Scientist: The target is a ferritin family protein from Planctomycetota: MDVELSGYEALEVAERIERNGVKFYRRAAGLCDDDRISTLFVQLAQWEARHEDIFKRMRQRLAAGHPEPDRAGAADALALAGLAVFGIQPDPSQGLTGKESRTDVLKMAIEKEKDSIVYYTGLKDFIPKQTDRQVVEEIIQEEMKHVRILTQSLEQTV

The starting design is a 65-residue minibinder: MSEEEEEDREELKEFLEEGLKNLDKLIKKLEKNGSDDDDDSSSGKKIIRFLKRIKRRLEKALKSM

The two are predicted to dock like this:
Amino acid sequence: MDVELSGYEALEVAERIERNGVKFYRRAAGLCDDDRISTLFVQLAQWEARHEDIFKRMRQRLAAGHPEPDRAGAADALALAGLAVFGIQPDPSQGLTGKESRTDVLKMAIEKEKDSIVYYTGLKDFIPKQTDRQVVEEIIQEEMKHVRILTQSLEQTV
Amino acid sequence: MSEEEEEDREELKEFLEEGLKNLDKLIKKLEKNGSDDDDDSSSGKKIIRFLKRIKRRLEKALKSM
Repeated sequence: MDVELSGYEALEVAERIERNGVKFYRRAAGLCDDDRISTLFVQLAQWEARHEDIFKRMRQRLAAGHPEPDRAGAADALALAGLAVFGIQPDPSQGLTGKESRTDVLKMAIEKEKDSIVYYTGLKDFIPKQTDRQVVEEIIQEEMKHVRILTQSLEQTV
Repeated sequence: MSEEEEEDREELKEFLEEGLKNLDKLIKKLEKNGSDDDDDSSSGKKIIRFLKRIKRRLEKALKSM
């Protein structure tokens, strides 16, 4: 029965999560007056961009020779459902108005990283190769470090 | 196992437990709203199966911790 989501679609969601994270951190960096925190957001954007590339390449290897699934219905619905589970707008940079405090932005960032960790843990079930699952585990470990860095910055801001 | 690694494991466990609760609420909401059997049942069922597969993997991860 071919009604299940493919590993290709699950990885496409991961790629979108990371792309939106890059947008979020770049916008947060541009809105932030504190040079230390702005520099942190730039660095986080760079780390998220590497994750986006990793997921993109993994998706492409998995899909070797296969056409993309129908994107008009299933992919959009799955992207929205995945983001809704994690409490994130489809493009979280659109949620930054410039009126948020540094504390608010850091809390938003922490929740985004936690949501990614949860999704990537479940994502491993869609990935057939053990070596690719190990890469996802490494990304989870890196996202855990992002949470710690952000939490430390939050504590120093208060 | 180091103290740092044990703290990392406990922190991850908390994130996964919170995520699992939120996921379960979403699945229940989608089953309540989207199961009318008309035109969207195939797409809605695919989304629910995807989320349940994520849920099973999270449960497996928590059980091994």

How does it sit?

Colleague: Its two helices lie against a helical surface. Binder F15, L16 and L58 cover the patch around target I117, V118 and T121, while binder F50 and I54 meet target Y119 and F126. Salt bridges flank this nonpolar centre. All structures and binding changes here are computed, with no measurement to confirm them.

Scientist: Is the binder's F15I mutant worth pursuing?

Colleague: Yes, it is predicted to bind better and becomes the working design. On the first helix, isoleucine keeps phenylalanine's contacts with target K114 and I117 but trades V147 for M144. The smaller, branched side chain may fit this patch more comfortably.

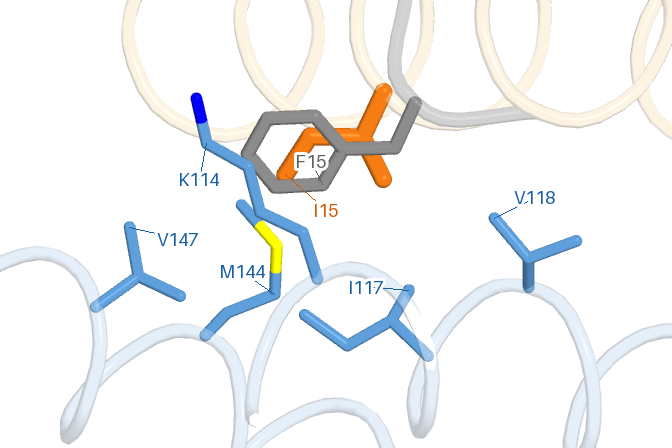
F15I beside target K114, I117, M144 and V147, with the old side chain gray, the new one orange and target residues blue. Dashes in these pictures mark polar contacts in a single prediction; the description keeps to bonds found in a majority of the models.

Scientist: Is L12I with L26D and L58Q better, worse or the same as the working design?

Colleague: Far worse, by prediction, so it is dropped. Positions 12 and 26 still touch target M144 and V85, respectively. Q58 exchanges leucine's packing against target V118 and T121 for a hydrogen bond to the V118 backbone. Polar groups on nonpolar patches may be costly, though no substitution is isolated.

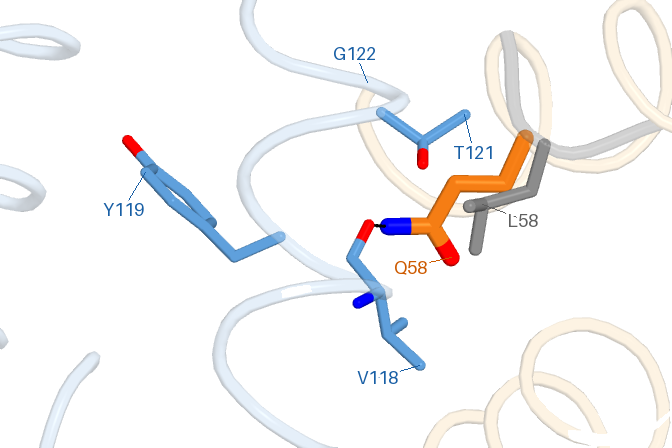
L58Q beside target V118, Y119, T121 and G122.

Scientist: Is binding better after R57N, or not?

Colleague: It is predicted to be about unchanged, so R57 stays. On the second helix, asparagine removes a positive charge near target K124 and hydrogen-bonds to the target G122 backbone. Binder R53 loses its polar links to target D125, while binder K60 gains a salt bridge there. These shifts may cancel.

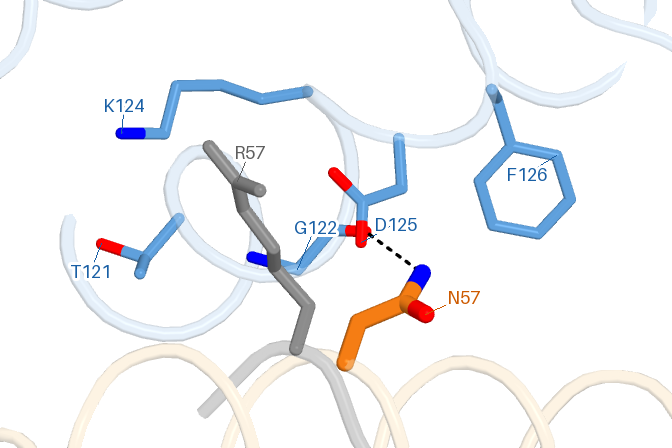
R57N beside target G122, K124 and D125.

Scientist: Is L12V with R49Y and I54L worth pursuing?

Colleague: No, predicted binding is worse. V12 retains target M144, and Y49 rests against target V3 and E4, where arginine only grazed E4. L54 keeps target Y119 and G122 but swaps F126 for F86. Side-chain shape at 54 may matter, but the effects cannot be separated.

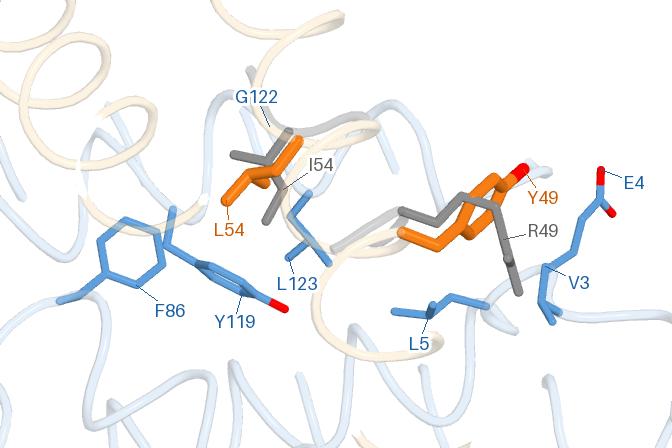
I54L and R49Y with target V3, E4, F86, Y119 and G122.

Scientist: How does D8H compare with the working design?

Colleague: About the same in predicted binding, and it is not kept. Early in the first helix, aspartate's salt bridge to target R148 gives way to histidine lying against that arginine, suggesting the charge pair is replaceable.

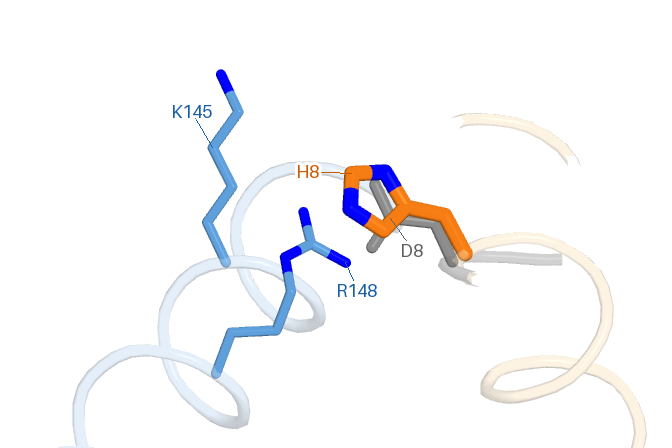
D8H beside target K145 and R148.

Scientist: Does N33M improve binding?

Colleague: No, the prediction is essentially unchanged. Neither side chain holds a contact with the target from this first-helix position, so the added hydrophobic surface probably has nothing to cover.

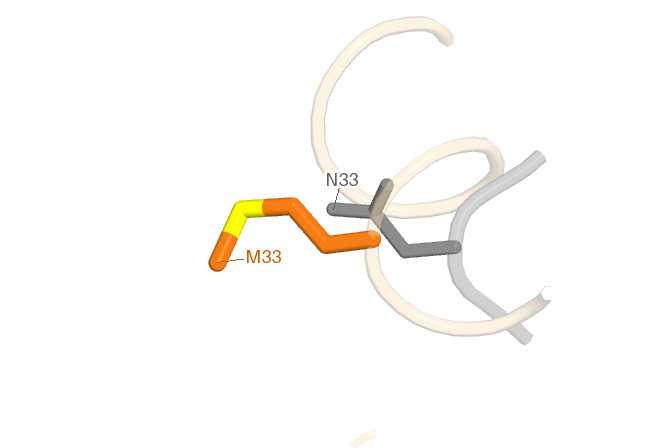
N33M, with no target residue near enough to draw.

Scientist: Is the mutant with E11Q, K46A and L58M worth taking forward?

Colleague: No, it is expected to bind worse. Q11 still touches target M144 but loses the salt bridge glutamate makes to target R148 in the working design. A46 gives up the bridge to target E9, and M58 keeps target V118 but loses T121. Any of these losses could contribute.

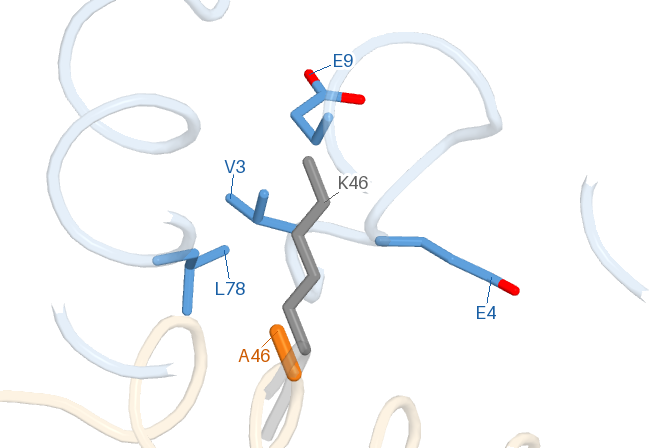
K46A with target V3, E4, E9 and L78.

Scientist: Is D8S better, worse or the same?

Colleague: The same, roughly, as modelled, so D8 remains. Serine hydrogen-bonds to target R148 in place of the salt bridge. Like histidine, it seems to serve adequately without a negative charge.

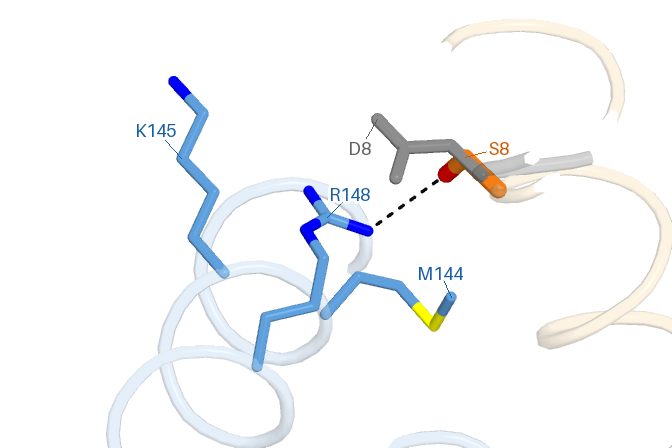
D8S beside target M144, K145 and R148.

Scientist: Is binding better after L23A, L30K and F50Y together?

Colleague: No, it is predicted to be far worse. A23 loses a faint contact with target V85, and position 30 stays off the interface. Y50 retains target Y119 and F126 and adds a hydrogen bond to Y119, while binder E11 loses its bridge to target R148. Burying the hydroxyl may cost more than that bond repays, or removing the leucines may loosen the binder's fold.

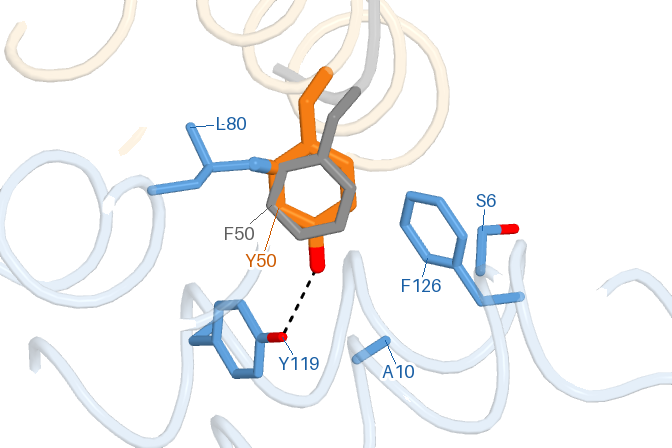
F50Y among target S6, A10, Y119 and F126.

Scientist: Is R49K worth pursuing?

Colleague: Not for binding, which is computed to be about unchanged. Lysine leans on target E4 more than arginine does, but keeping the same charge at this peripheral site apparently changes little.

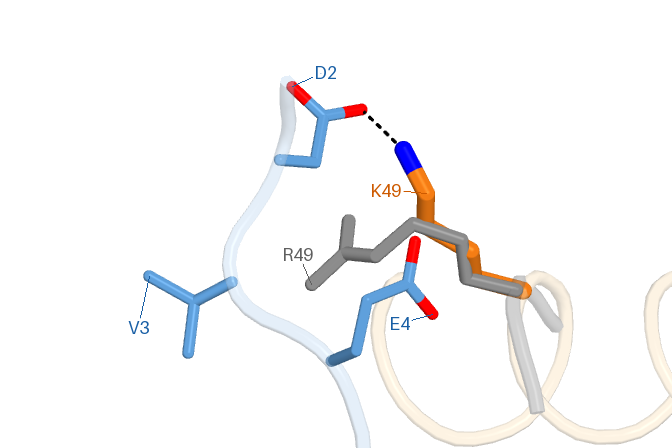
R49K beside target D2, V3 and E4.

Scientist: Where does L51F stand against the working design?

Colleague: About level in predicted binding, so L51 stays. The ring keeps target V85 and also reaches A81, while binder R57 stops resting against target K124. Extra bulk here brings no evident benefit.

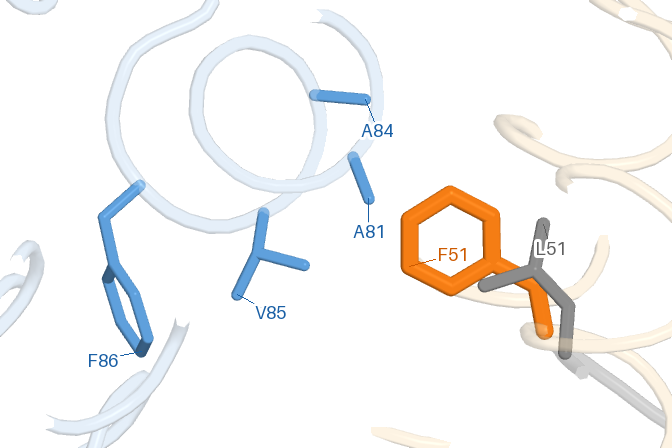
L51F beside target A81, A84, V85 and F86.

Scientist: Does binding improve with L12Y, S43I and L58V?

Colleague: Yes, it is predicted to improve, and this mutant becomes the working design. Where leucine touched only target M144, Y12 also reaches I117 and I140 and hydrogen-bonds to T121. I43 meets target A77, where serine had no lasting contact. V58 keeps target T121 but releases V118. The added packing at 12 and 43 plausibly helps, but the gain belongs to the set.

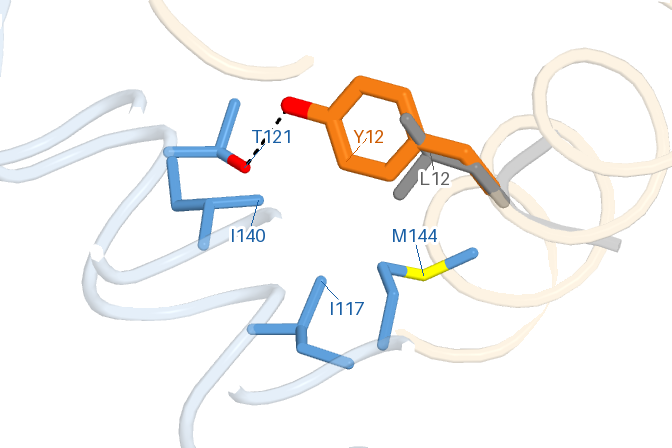
L12Y among target I117, T121, I140 and M144.

Scientist: Is E11M with L51K and I54N worth pursuing?

Colleague: No, modelled binding is far worse. M11 touches target V147 as well as M144. L51 has no stable target contact in this working design, whereas K51 hydrogen-bonds to the backbone of target L83 and A84. N54 trades packing against target Y119, G122 and F126 for a hydrogen bond to the Y119 backbone. Losing that hydrophobic cover is a likely cause, though it is not isolated.

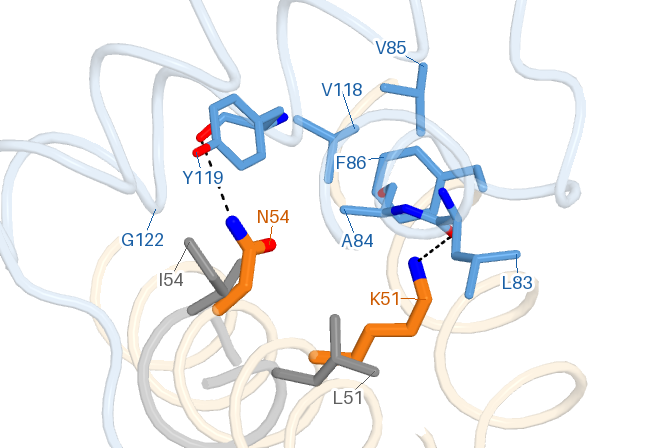
I54N and L51K with target L83, A84, Y119 and G122.

Scientist: Is D8H with L26A and S42R better, worse or the same?

Colleague: Much the same by prediction, so none is kept. H8 again replaces the salt bridge with packing against target R148, A26 still touches target V85, and loop position 42 stays unengaged. Binder E11 shifts from target M144 to R148, and binder K46 gains a bridge to target E9. A small side chain at 26 seems tolerable in this combination.

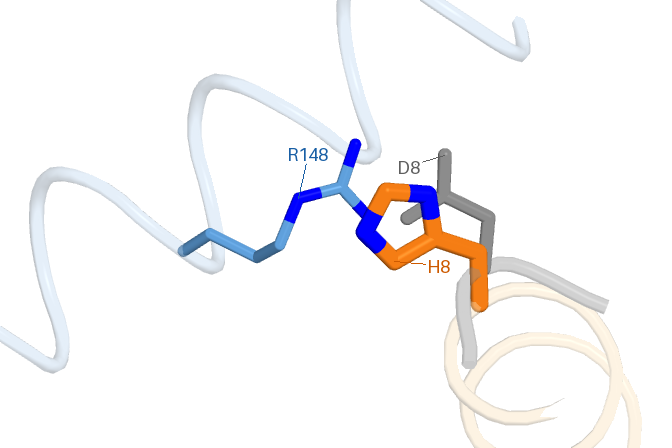
D8H beside target R148.

Scientist: Is binding better after S42R alone?

Colleague: No, it is expected to be about unchanged. Neither serine nor arginine holds onto the target from the loop. Binder K46 gains a bridge to target D76 and binder I47 reaches target L80, but the contacts do not explain why no benefit follows.

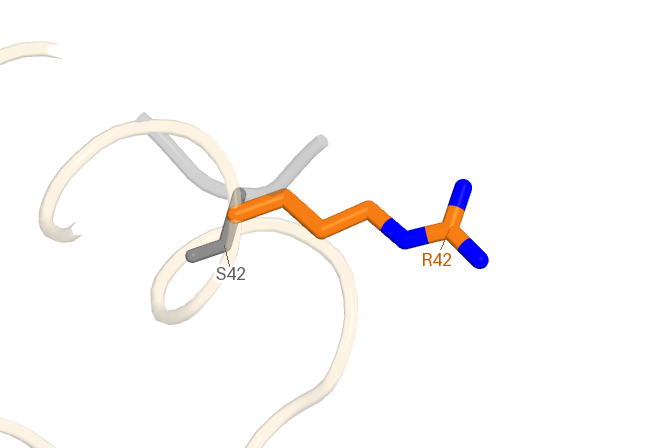
S42R, with no target residue close enough to show.

Scientist: Is D8H alone worth adding to this working design?

Colleague: Not for binding; the prediction hardly moves. Histidine lies against target R148 instead of forming the salt bridge, and binder E11 again shifts from target M144 to R148. Binder S41 and L51 pick up target V3 and F86, respectively. Position 8 appears tolerant in this background too.

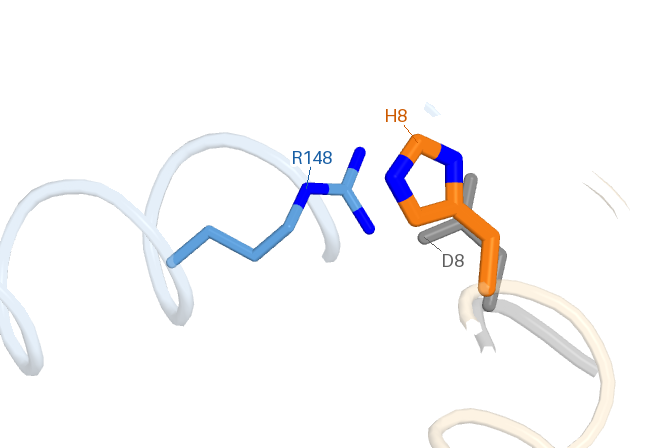
D8H next to target R148.

Scientist: How does I15H with F50Q and L51V compare?

Colleague: Far worse in predicted binding, so it is dropped. H15 keeps target K114 and I117 but loses M144. F50 nestles among target A10, L78, Y119 and F126, whereas Q50 merely brushes V3 and L5. Position 51 stays unengaged. New salt bridges join binder E18 to target K114 and binder R57 to target D125, but they apparently cannot offset the lost nonpolar packing.

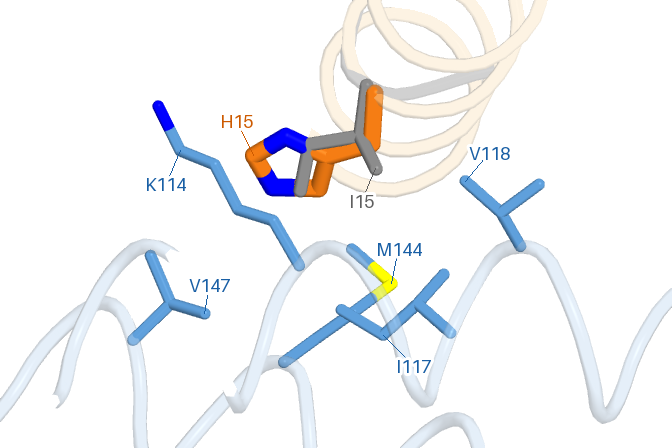
I15H beside target K114, I117 and M144.

Scientist: Which design is best overall?

Colleague: The one carrying L12Y, F15I, S43I and L58V. It is predicted to bind far better than the start, with a confidently modelled interface. Its sequence is: MSEEEEEDREEYKEILEEGLKNLDKLIKKLEKNGSDDDDDSSIGKKIIRFLKRIKRRVEKALKSM

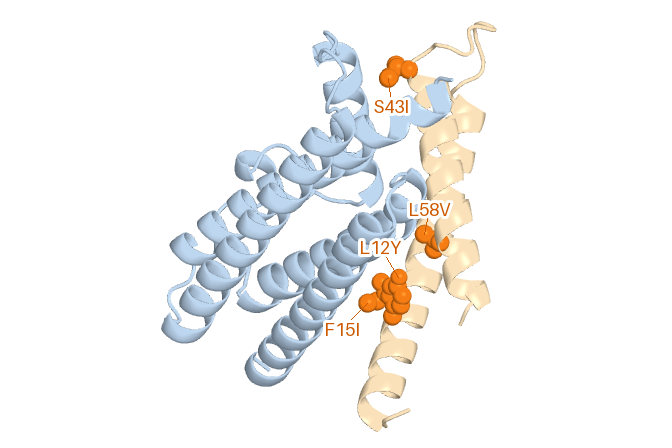
The final complex, with the target pale blue, the binder pale orange and side chains that differ from the start as orange spheres.

Scientist: What does this target want from a binder?

Colleague: The predictions favor well-fitted hydrophobic side chains on both helices. On the first, they favor isoleucine over phenylalanine at 15, against target K114, I117 and M144, the only gain traced to a single substitution. Binder Y12, combining ring packing with a hydrogen bond to target T121, is favored together with I43 and V58. On the second helix, aromatic F50 and branched I54 appear to carry the interface over target Y119 and F126, while binder R53 and R57 meet target D125.

Binder positions 8, 33, 42, 49, 51 and 57 accept the single substitutions tried without predicted gain. The thing to avoid is making the nonpolar contacts more polar. Every large predicted loss includes such a change among binder positions 15, 26, 50, 54 and 58, although always alongside other substitutions, and new hydrogen bonds or salt bridges do not rescue those mutants.